Side-chain edits in a minibinder modelled against dihydroneopterin triphosphate diphosphatase

The target was dihydroneopterin triphosphate diphosphatase from Pseudomonadota, possibly represented by a single domain. Its site combined loops with parts of strands and helices, and presented aromatic rings, prolines and charged groups to a 63-residue helical binder. All structures and binding outcomes described here were estimated by computation, and none was measured.

Target sequence: MAPANQPEAKSVGPRYKRPESIQVVVFTHAGEVLLLRRRDAPGFWQSVTGSLEAGESPRAAAVRELWEETGLGANGLVDAHRRFRFRIVPPWTARYRPGARFNLEHLFYLPLPSRRLIRLDSAAHDCYRWLPAGQAAGQAASWTNQKAIRALPGFR

Starting binder: DKKEREDLRHELKSVYLYFKLSVSYYKEQVKKNNSSKYKKKLKERQAMFKIFKPYRNGFLASQ

Here is the predicted structure of the unmutated complex.
């Protein structure tokens, strides 16, 4: 067993993010997609996303990020068994161990019967929208998010 | 290869968008609260925006 909380005994290198993340595209049976707006970059819209924590599986990270960012439960969460690779670029390179060049993003979908009230993590996002999938794909800021939305069954 | 360059173009375009919007946000925060914290963040974002401005259309010269 690890000891209880211990004081910061020694300086270690910065805590590095894992170069592995998740994306959850939340959508309704009517083909509406949930997008969240970044607080620190108003106009930057995205699906649920976040890095894996230490020892965390992709599914566990998707469940955690979904709850943290939207207040939604993971009932019905679908693993698409698809991954995107993208280059880590400055300034984000400083958040990863030296030599980490690519992030691996695992894709999930959450189908819902209808729109839900969203409880945002206000430190991260300040607004949300439900948009028809075609409009959502045009609004999403990242190319992997756009691809994931365009891959929805019945995409229009 | 071609696919990696295309993916990088798209990634750089979204990074440009992030810094463009973030500069706008921190300019507004500095107007509301002229703290050294917000001024420092604005300066950092402006420096990054300048670096990424050539990639606004996803153009990637051989790199």
């Amino acid at each position: 067993m690890a000891p209880a909380n211990q004081p910061e005994a020694k300086s270690v290198g910065p805590r590095y993010k894992r170069p592995e993340s998740i994306q959850v595209v939340v959508f309704t049976h009517a083909g509406e997609v949930l997008l969240l707006r970044r607080r620190d970059a108003p106009g930057f819209w995205q699906s649920v996303t976040g890095s894996l924590e230490a020892g965390e599986s992709p599914r566990a990270a998707a469940v955690r990020e979904l709850w943290e960012e939207t207040g939604l439960g993971a009932n019905g969460l679908v693993d698409a068994h698809r991954r995107f690779r993208f280059r880590i670029v400055p300034p984000w390179t400083a958040r990863y161990r030296p030599g980490a060049r690519f992030n691996l993003e695992h894709l999930f979908y959450l189908p819902l019967p209808s729109r839900r009230l969203i409880r945002l993590d206000s430190a991260a996002h300040d607004c949300y929208r439900w948009l028809p999938a075609g409009q959502a794909a045009g609004q999403a800021a990242s190319w992997t998010n756009q691809k994931a939305i365009r891959a929805l069954p019945g995409f229009r | 290869d071609k696919k990696e360059r295309e993916d990088l173009r798209h990634e750089l375009k979204s990074v440009y968008l992030y810094f463009k919007l973030s500069v706008s946000y921190y300019k507004e925060q500095v107007k509301k609260n002229n703290s050294s914290k917000y001024k420092k963040k604005l300066k950092e974002r402006q420096a990054m925006f300048k670096i990424f401005k050539p990639y606004r259309n996803g153009f990637l010269a051989s790199q």

The binder's first helix made most of the initial contacts, running from the target's Trp143 and Arg87, past Trp92 and Phe44, to the loop around Asp40. Its second helix met the target's Pro90 and Pro91. Each candidate was made from, and compared with, the running best, initially the starting binder.

The first candidate combined L8K, H10L and V15M, and predicted binding fell sharply. The binder's Leu8, His10 and Val15 had rested against the target's Arg87, Trp143 and Trp92, respectively. A lysine beside Arg87 might be repelled, but the candidate could not be placed reliably, and no single edit could be blamed.

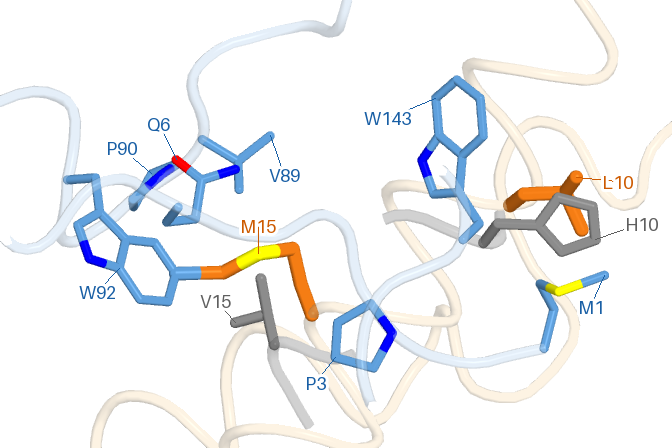
V15M and H10L near the target's Trp92 and Trp143, with old side chains in gray, new ones in orange and target residues in blue. Only one of the repeated predictions is pictured each time, with dashes for its possible hydrogen bonds; only those that persist from model to model count as bonds in the text.

Together, E11W, L21W and S22Y were expected to weaken the complex greatly. The binder's Glu11 had hydrogen-bonded to the target's Trp143, Leu21 had lain along target residues Ala41 to Phe44, and Ser22 had bonded to the Asp40 backbone. Three bulky rings may have overcrowded these positions, although no dependable arrangement emerged to show it.

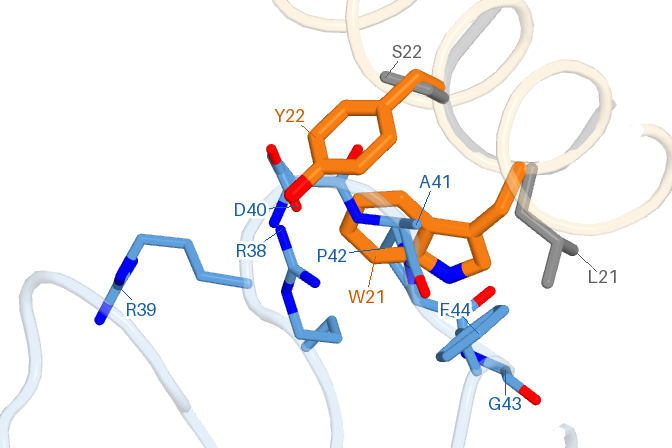
L21W and S22Y laid onto the earlier design's pose, beside the target's Arg38 to Phe44.

In this model, E4Y left the binder worse at binding the target. The binder's Glu4 had only grazed the target's Arg85, whereas tyrosine lay against Arg87 and Phe102 and hydrogen-bonded to Arg87. These added contacts did not explain the decline, though losing a negative charge near arginines may have mattered.

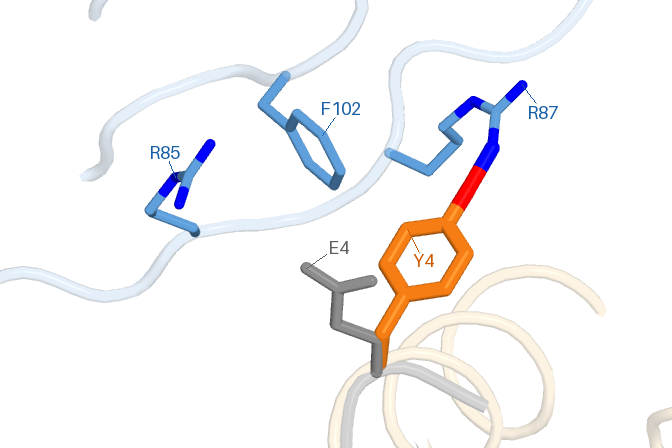
E4Y with the target's Arg85, Arg87 and Phe102.

Predicted affinity after D7M, E11V and V15W was greatly reduced. The binder's Asp7 and Glu11 had contacted the target's Trp143, and Val15 its Trp92. Tryptophan may have been too large for the space valine filled, but the candidate's placement was too uncertain to tell.

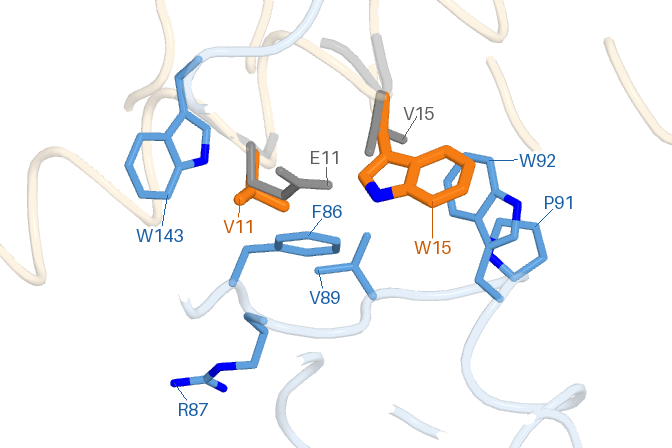
E11V and V15W laid onto the earlier design's pose, near the target's Phe86, Trp92 and Trp143.

For D7W, L17M and F19R, the computed call was a steep drop in binding, with no trustworthy model of the complex. The edits replaced binder contacts with the target's Trp143, Phe44 and Pro91–Trp92 pair, respectively. Arginine would plausibly suit that nonpolar pair less well than phenylalanine, though its effect was not isolated.

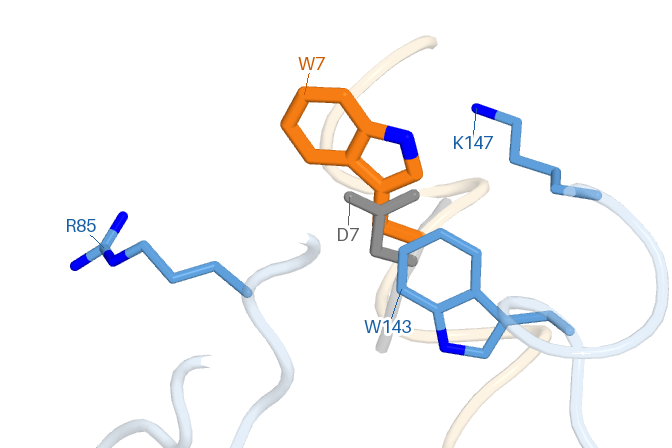
D7W laid onto the earlier design's pose, near the target's Arg85, Trp143 and Lys147.

S22K alone was expected to weaken the complex severely. The binder's Ser22 had hydrogen-bonded to the backbone of the target's Asp40, and with lysine no convincing placement was found. A positive charge near aspartate might look attractive, but this position probably needed a short side chain able to approach the main chain closely.

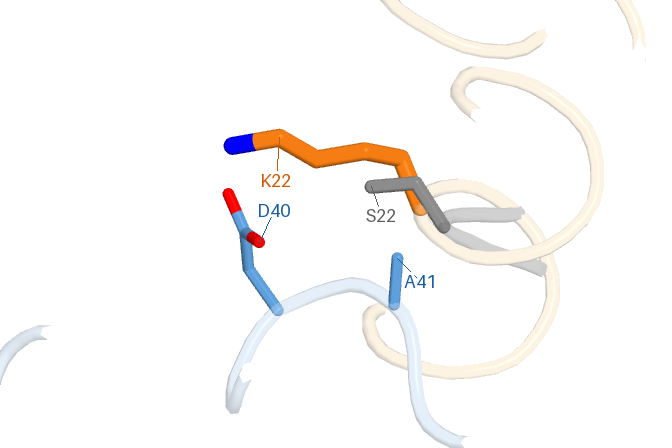
S22K laid onto the earlier design's pose, beside the target's Asp40 and Ala41.

H10G appeared in the model to make the binder better at binding the target. The binder's His10 had leaned on the target's Trp143. Glycine hardly reached that ring, but the backbone of the binder's Asp7 gained a hydrogen bond to it. Removing the side chain may have let the helix settle closer, despite glycine's usual cost to helix stability. This candidate became the running best.

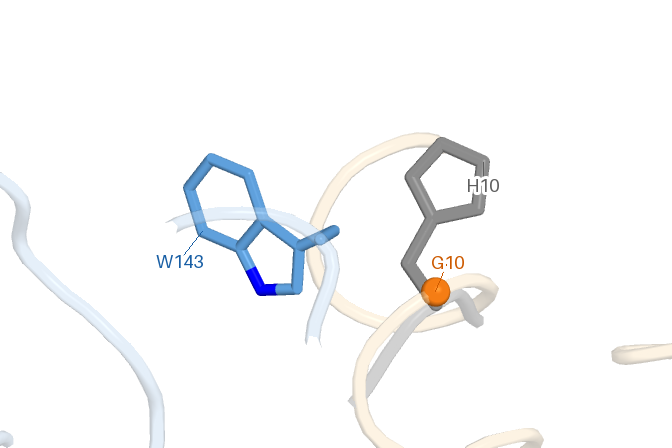
H10G beside the target's Trp143.

Computed affinity after E11V was essentially unchanged, and the edit was not kept. Like the binder's Glu11, valine contacted the target's Phe86, but it traded the hydrogen bond to Trp143 for contact with Val89. Nonpolar packing may have offset the lost bond, suggesting that a charge was not essential here.

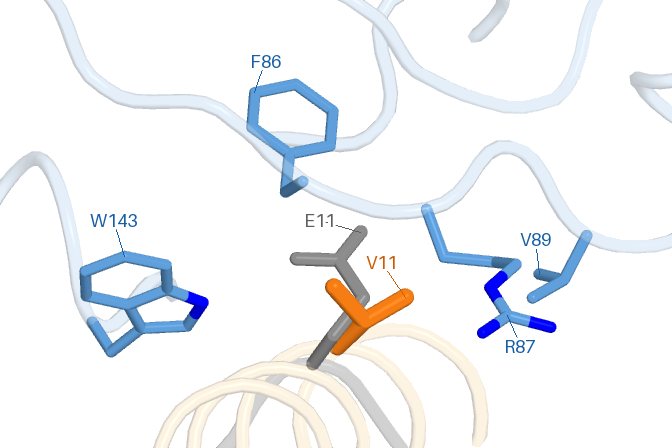
E11V among the target's Phe86, Arg87, Val89 and Trp143.

With S14Q, predicted binding dropped steeply. The binder's Ser14 had only skimmed the target's Phe44, Ala141 and Ser142. Glutamine pressed against Phe44 and Ser142, while the bond from the binder's Asp7 backbone to the target's Trp143 disappeared. In this setting, the longer side chain may have shifted the helix without supplying a replacement bond.

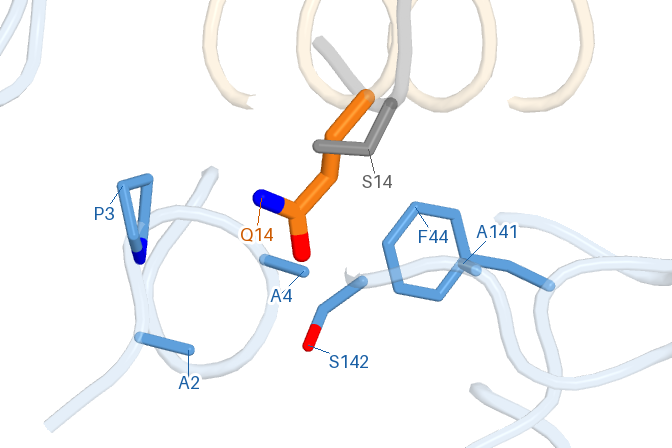
S14Q near the target's Phe44, Ala141 and Ser142.

G10P, L21M and F52D were together expected to weaken the complex greatly, and gave no reliable pose. The binder's Gly10 had sat near the target's Trp143, Leu21 against Ala41 to Phe44, and Phe52 against Val89. Proline tends to disrupt helices and aspartate suits nonpolar surfaces poorly, so either could have contributed.

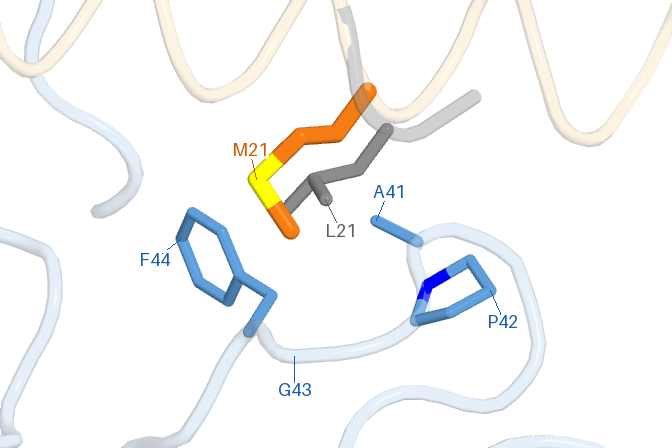
L21M beside the target's Ala41, Pro42, Gly43 and Phe44.

In the model, E4Q, Y18W and F19L left the binder much worse at binding. The binder's Tyr18 had hydrogen-bonded to the target's Asp40 and touched Ala41, Phe44 and Trp92, whereas tryptophan kept only the aromatic partners. Leu19 lost phenylalanine's hold on the target's Pro91 and Trp92, and Gln4 made no lasting contact. The losses at binder positions 18 and 19 were the likelier causes, but were not separated.

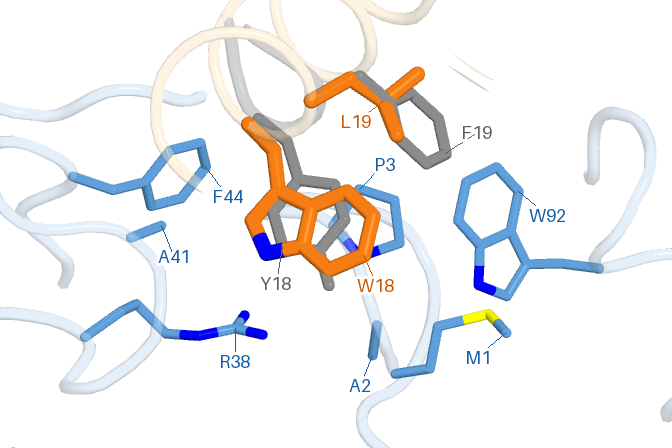
Y18W and F19L near the target's Arg38, Ala41, Phe44 and Trp92.

Predicted affinity after E44Q was about the same, and the edit was dropped. Neither glutamate nor glutamine at this position in the binder's second helix engaged the target consistently, so removing the charge presumably had little to act on.

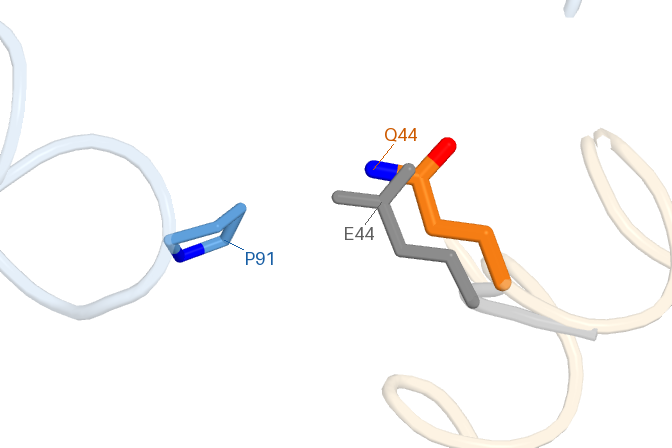
E44Q with the target's Pro91.

For E11Q, S14Q and M48Q, the computed call was that binding rose. The binder's Gln11 stayed against the target's Phe86 but hydrogen-bonded to the Arg87 backbone instead of Trp143. Gln14 now bonded to the Trp143 backbone and touched Ser142, while Gln48 retained methionine's contact with Pro91. The binder's Ile51 also reached Pro91, and its Tyr55 reached Val89 and Pro90. The binder's Asp7 lost its backbone bond to Trp143, and its Tyr18 no longer packed against Asp40, though it still bonded to it.

Because S14Q without these partners had been strongly unfavorable in the model, its effect evidently depended on context. Glutamine's amide can both donate and accept hydrogen bonds, and the accompanying edits may have let it reach the target's main chain. No edit could be credited alone, and all three entered the running best.

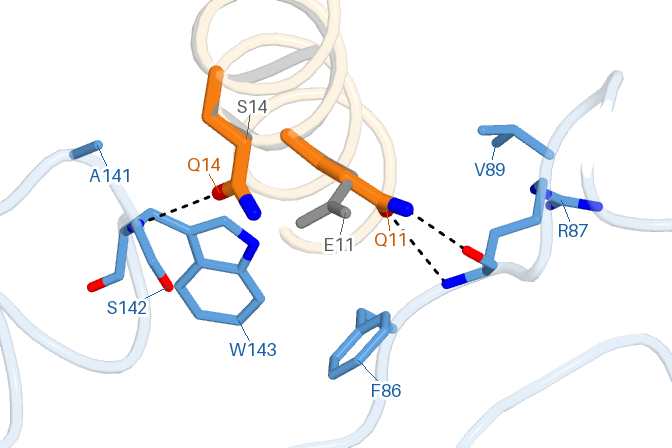
E11Q and S14Q near the target's Phe86, Arg87, Ser142 and Trp143.

Y18S, L21S and Q48R were expected to weaken the complex greatly. The binder's Tyr18 and Leu21 had covered the target's surface around Ala41 and Phe44, but Ser18 touched only Pro3 and Ser21 had no stable partner. Arg48 kept the target's Pro91 and formed a salt bridge with its Glu8. Binder residues Leu12 and Phe52 gained contact with Val89, while Asp7, Gln11 and Ser22 lost contacts. Removing two large side chains probably let the binder slip, outweighing the new salt bridge.

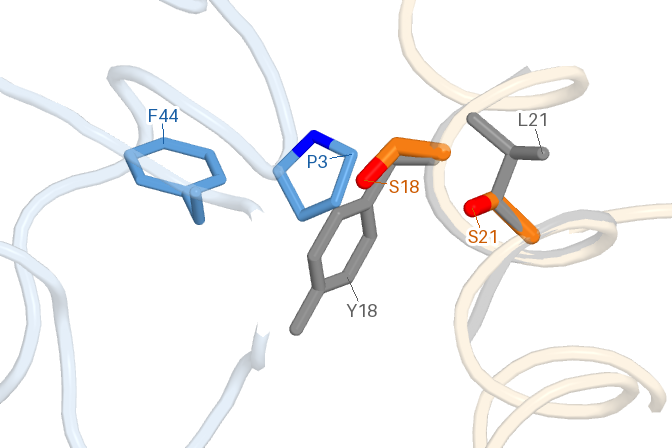
Y18S and L21S near the target's Pro3 and Phe44, with the old binder laid onto the new pose.

K2E appeared to leave modelled binding no better or worse, and was not retained. Position 2, at the start of the binder's first helix, had no persistent target contact with either residue, which probably explained why charge reversal mattered so little.

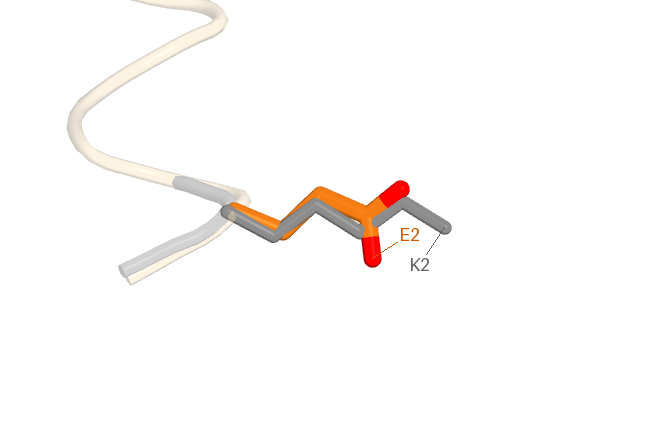
K2E, with no target residue close enough to be drawn.

Computed affinity after Y26W was effectively unchanged, so tyrosine stayed. Both rings at binder position 26 rested on the target's Asp40, and the larger one found no additional partner. Either aromatic residue seemed adequate here.

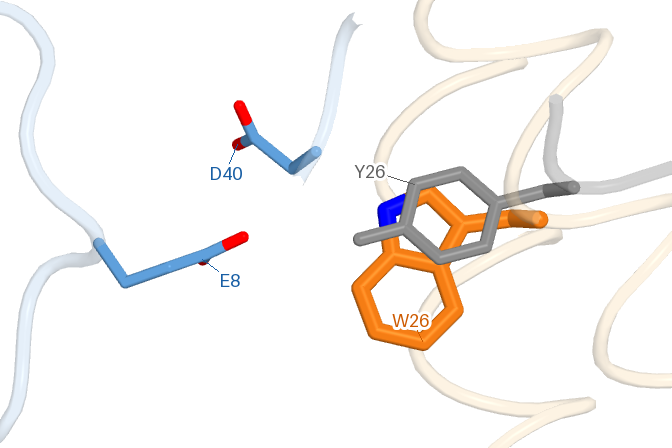
Y26W with the target's Glu8 and Asp40.

With L17F, F19M and Y26K, predicted binding went down. The binder's Phe17 added the target's Gly43 and Ala141 to leucine's contact with Phe44. However, Met19 kept Trp92 but lost Pro91, and Lys26 no longer touched Asp40. The salt bridge from the binder's Arg45 to the target's Asp40 also vanished. These losses may have outweighed the extra packing, although no edit was tested separately.

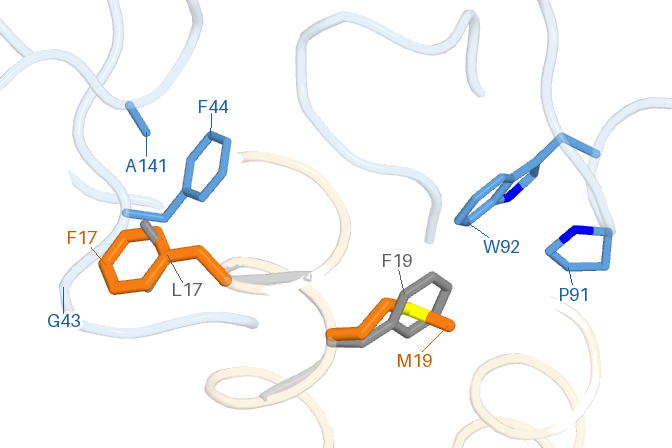
L17F and F19M near the target's Gly43, Phe44, Pro91, Trp92 and Ala141.

D7A, Y18N and F52I were expected to weaken the complex severely, and no credible placement resulted. The binder's Asp7 had contacted the target's Trp143, and Phe52 had only brushed Val89 to Pro91. Asparagine could hardly reproduce the reach of the binder's Tyr18 across the target's Arg38, Asp40, Phe44 and Trp92, making it a plausible but unproven cause.

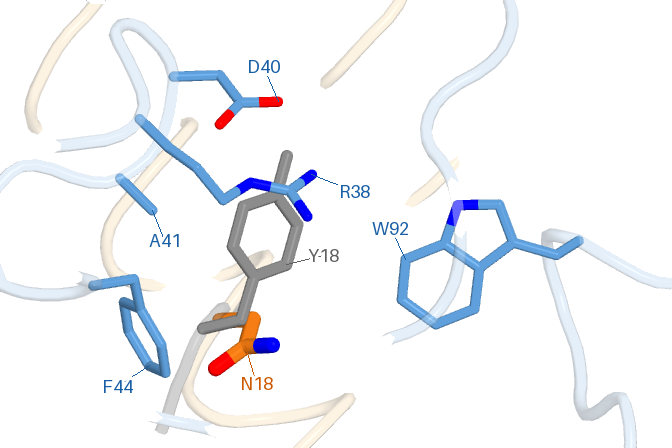
Y18N near the target's Arg38, Asp40, Ala41, Phe44 and Trp92.

The best design overall carried H10G, E11Q, S14Q and M48Q. It was predicted to bind far better than the starting binder, and its interface was modelled with confidence.

Final binder: DKKEREDLRGQLKQVYLYFKLSVSYYKEQVKKNNSSKYKKKLKERQAQFKIFKPYRNGFLASQ

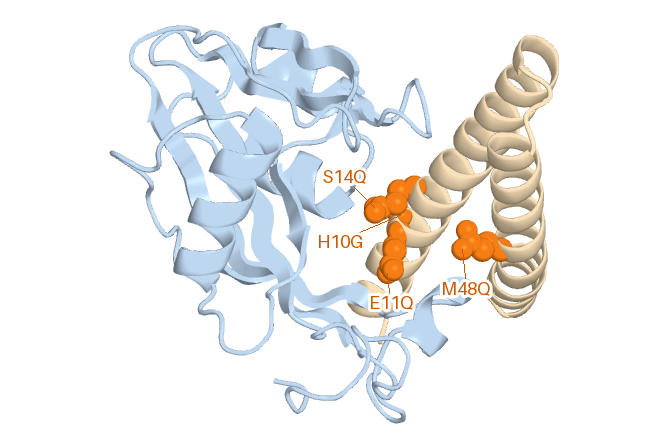
The final complex, with the target in pale blue, the binder in pale orange and side chains that differ from the start as orange spheres.

For this target, the predictions favored a nonpolar and aromatic center on the binder's first helix. Tyr18 spanned the target's Phe44 and Trp92 while bonding to Asp40, Phe19 covered Pro91 and Trp92, Val15 met Trp92, and Leu17 and Leu21 lay against Phe44. Every candidate that altered these binder positions was predicted to bind less well, although each carried several edits. The binder's small, polar Ser22 suited the target's Asp40 backbone, with Tyr25, an aromatic residue at 26 and Arg45 also meeting Asp40.

Near the target's Trp143, the predictions favored glycine over histidine at binder position 10. They also favored glutamines at 11 and 14, bonded to the target's main chain, when introduced together with Gln48. That residue joined the binder's Ile51 and Tyr55 against the target's Val89 to Pro91. Binder positions 2 and 44 tolerated the charge changes tried. The predictions argued against lysine at 22, tyrosine at 4, glutamine at 14 without its companion edits, and combinations that stripped away or greatly enlarged the central side chains.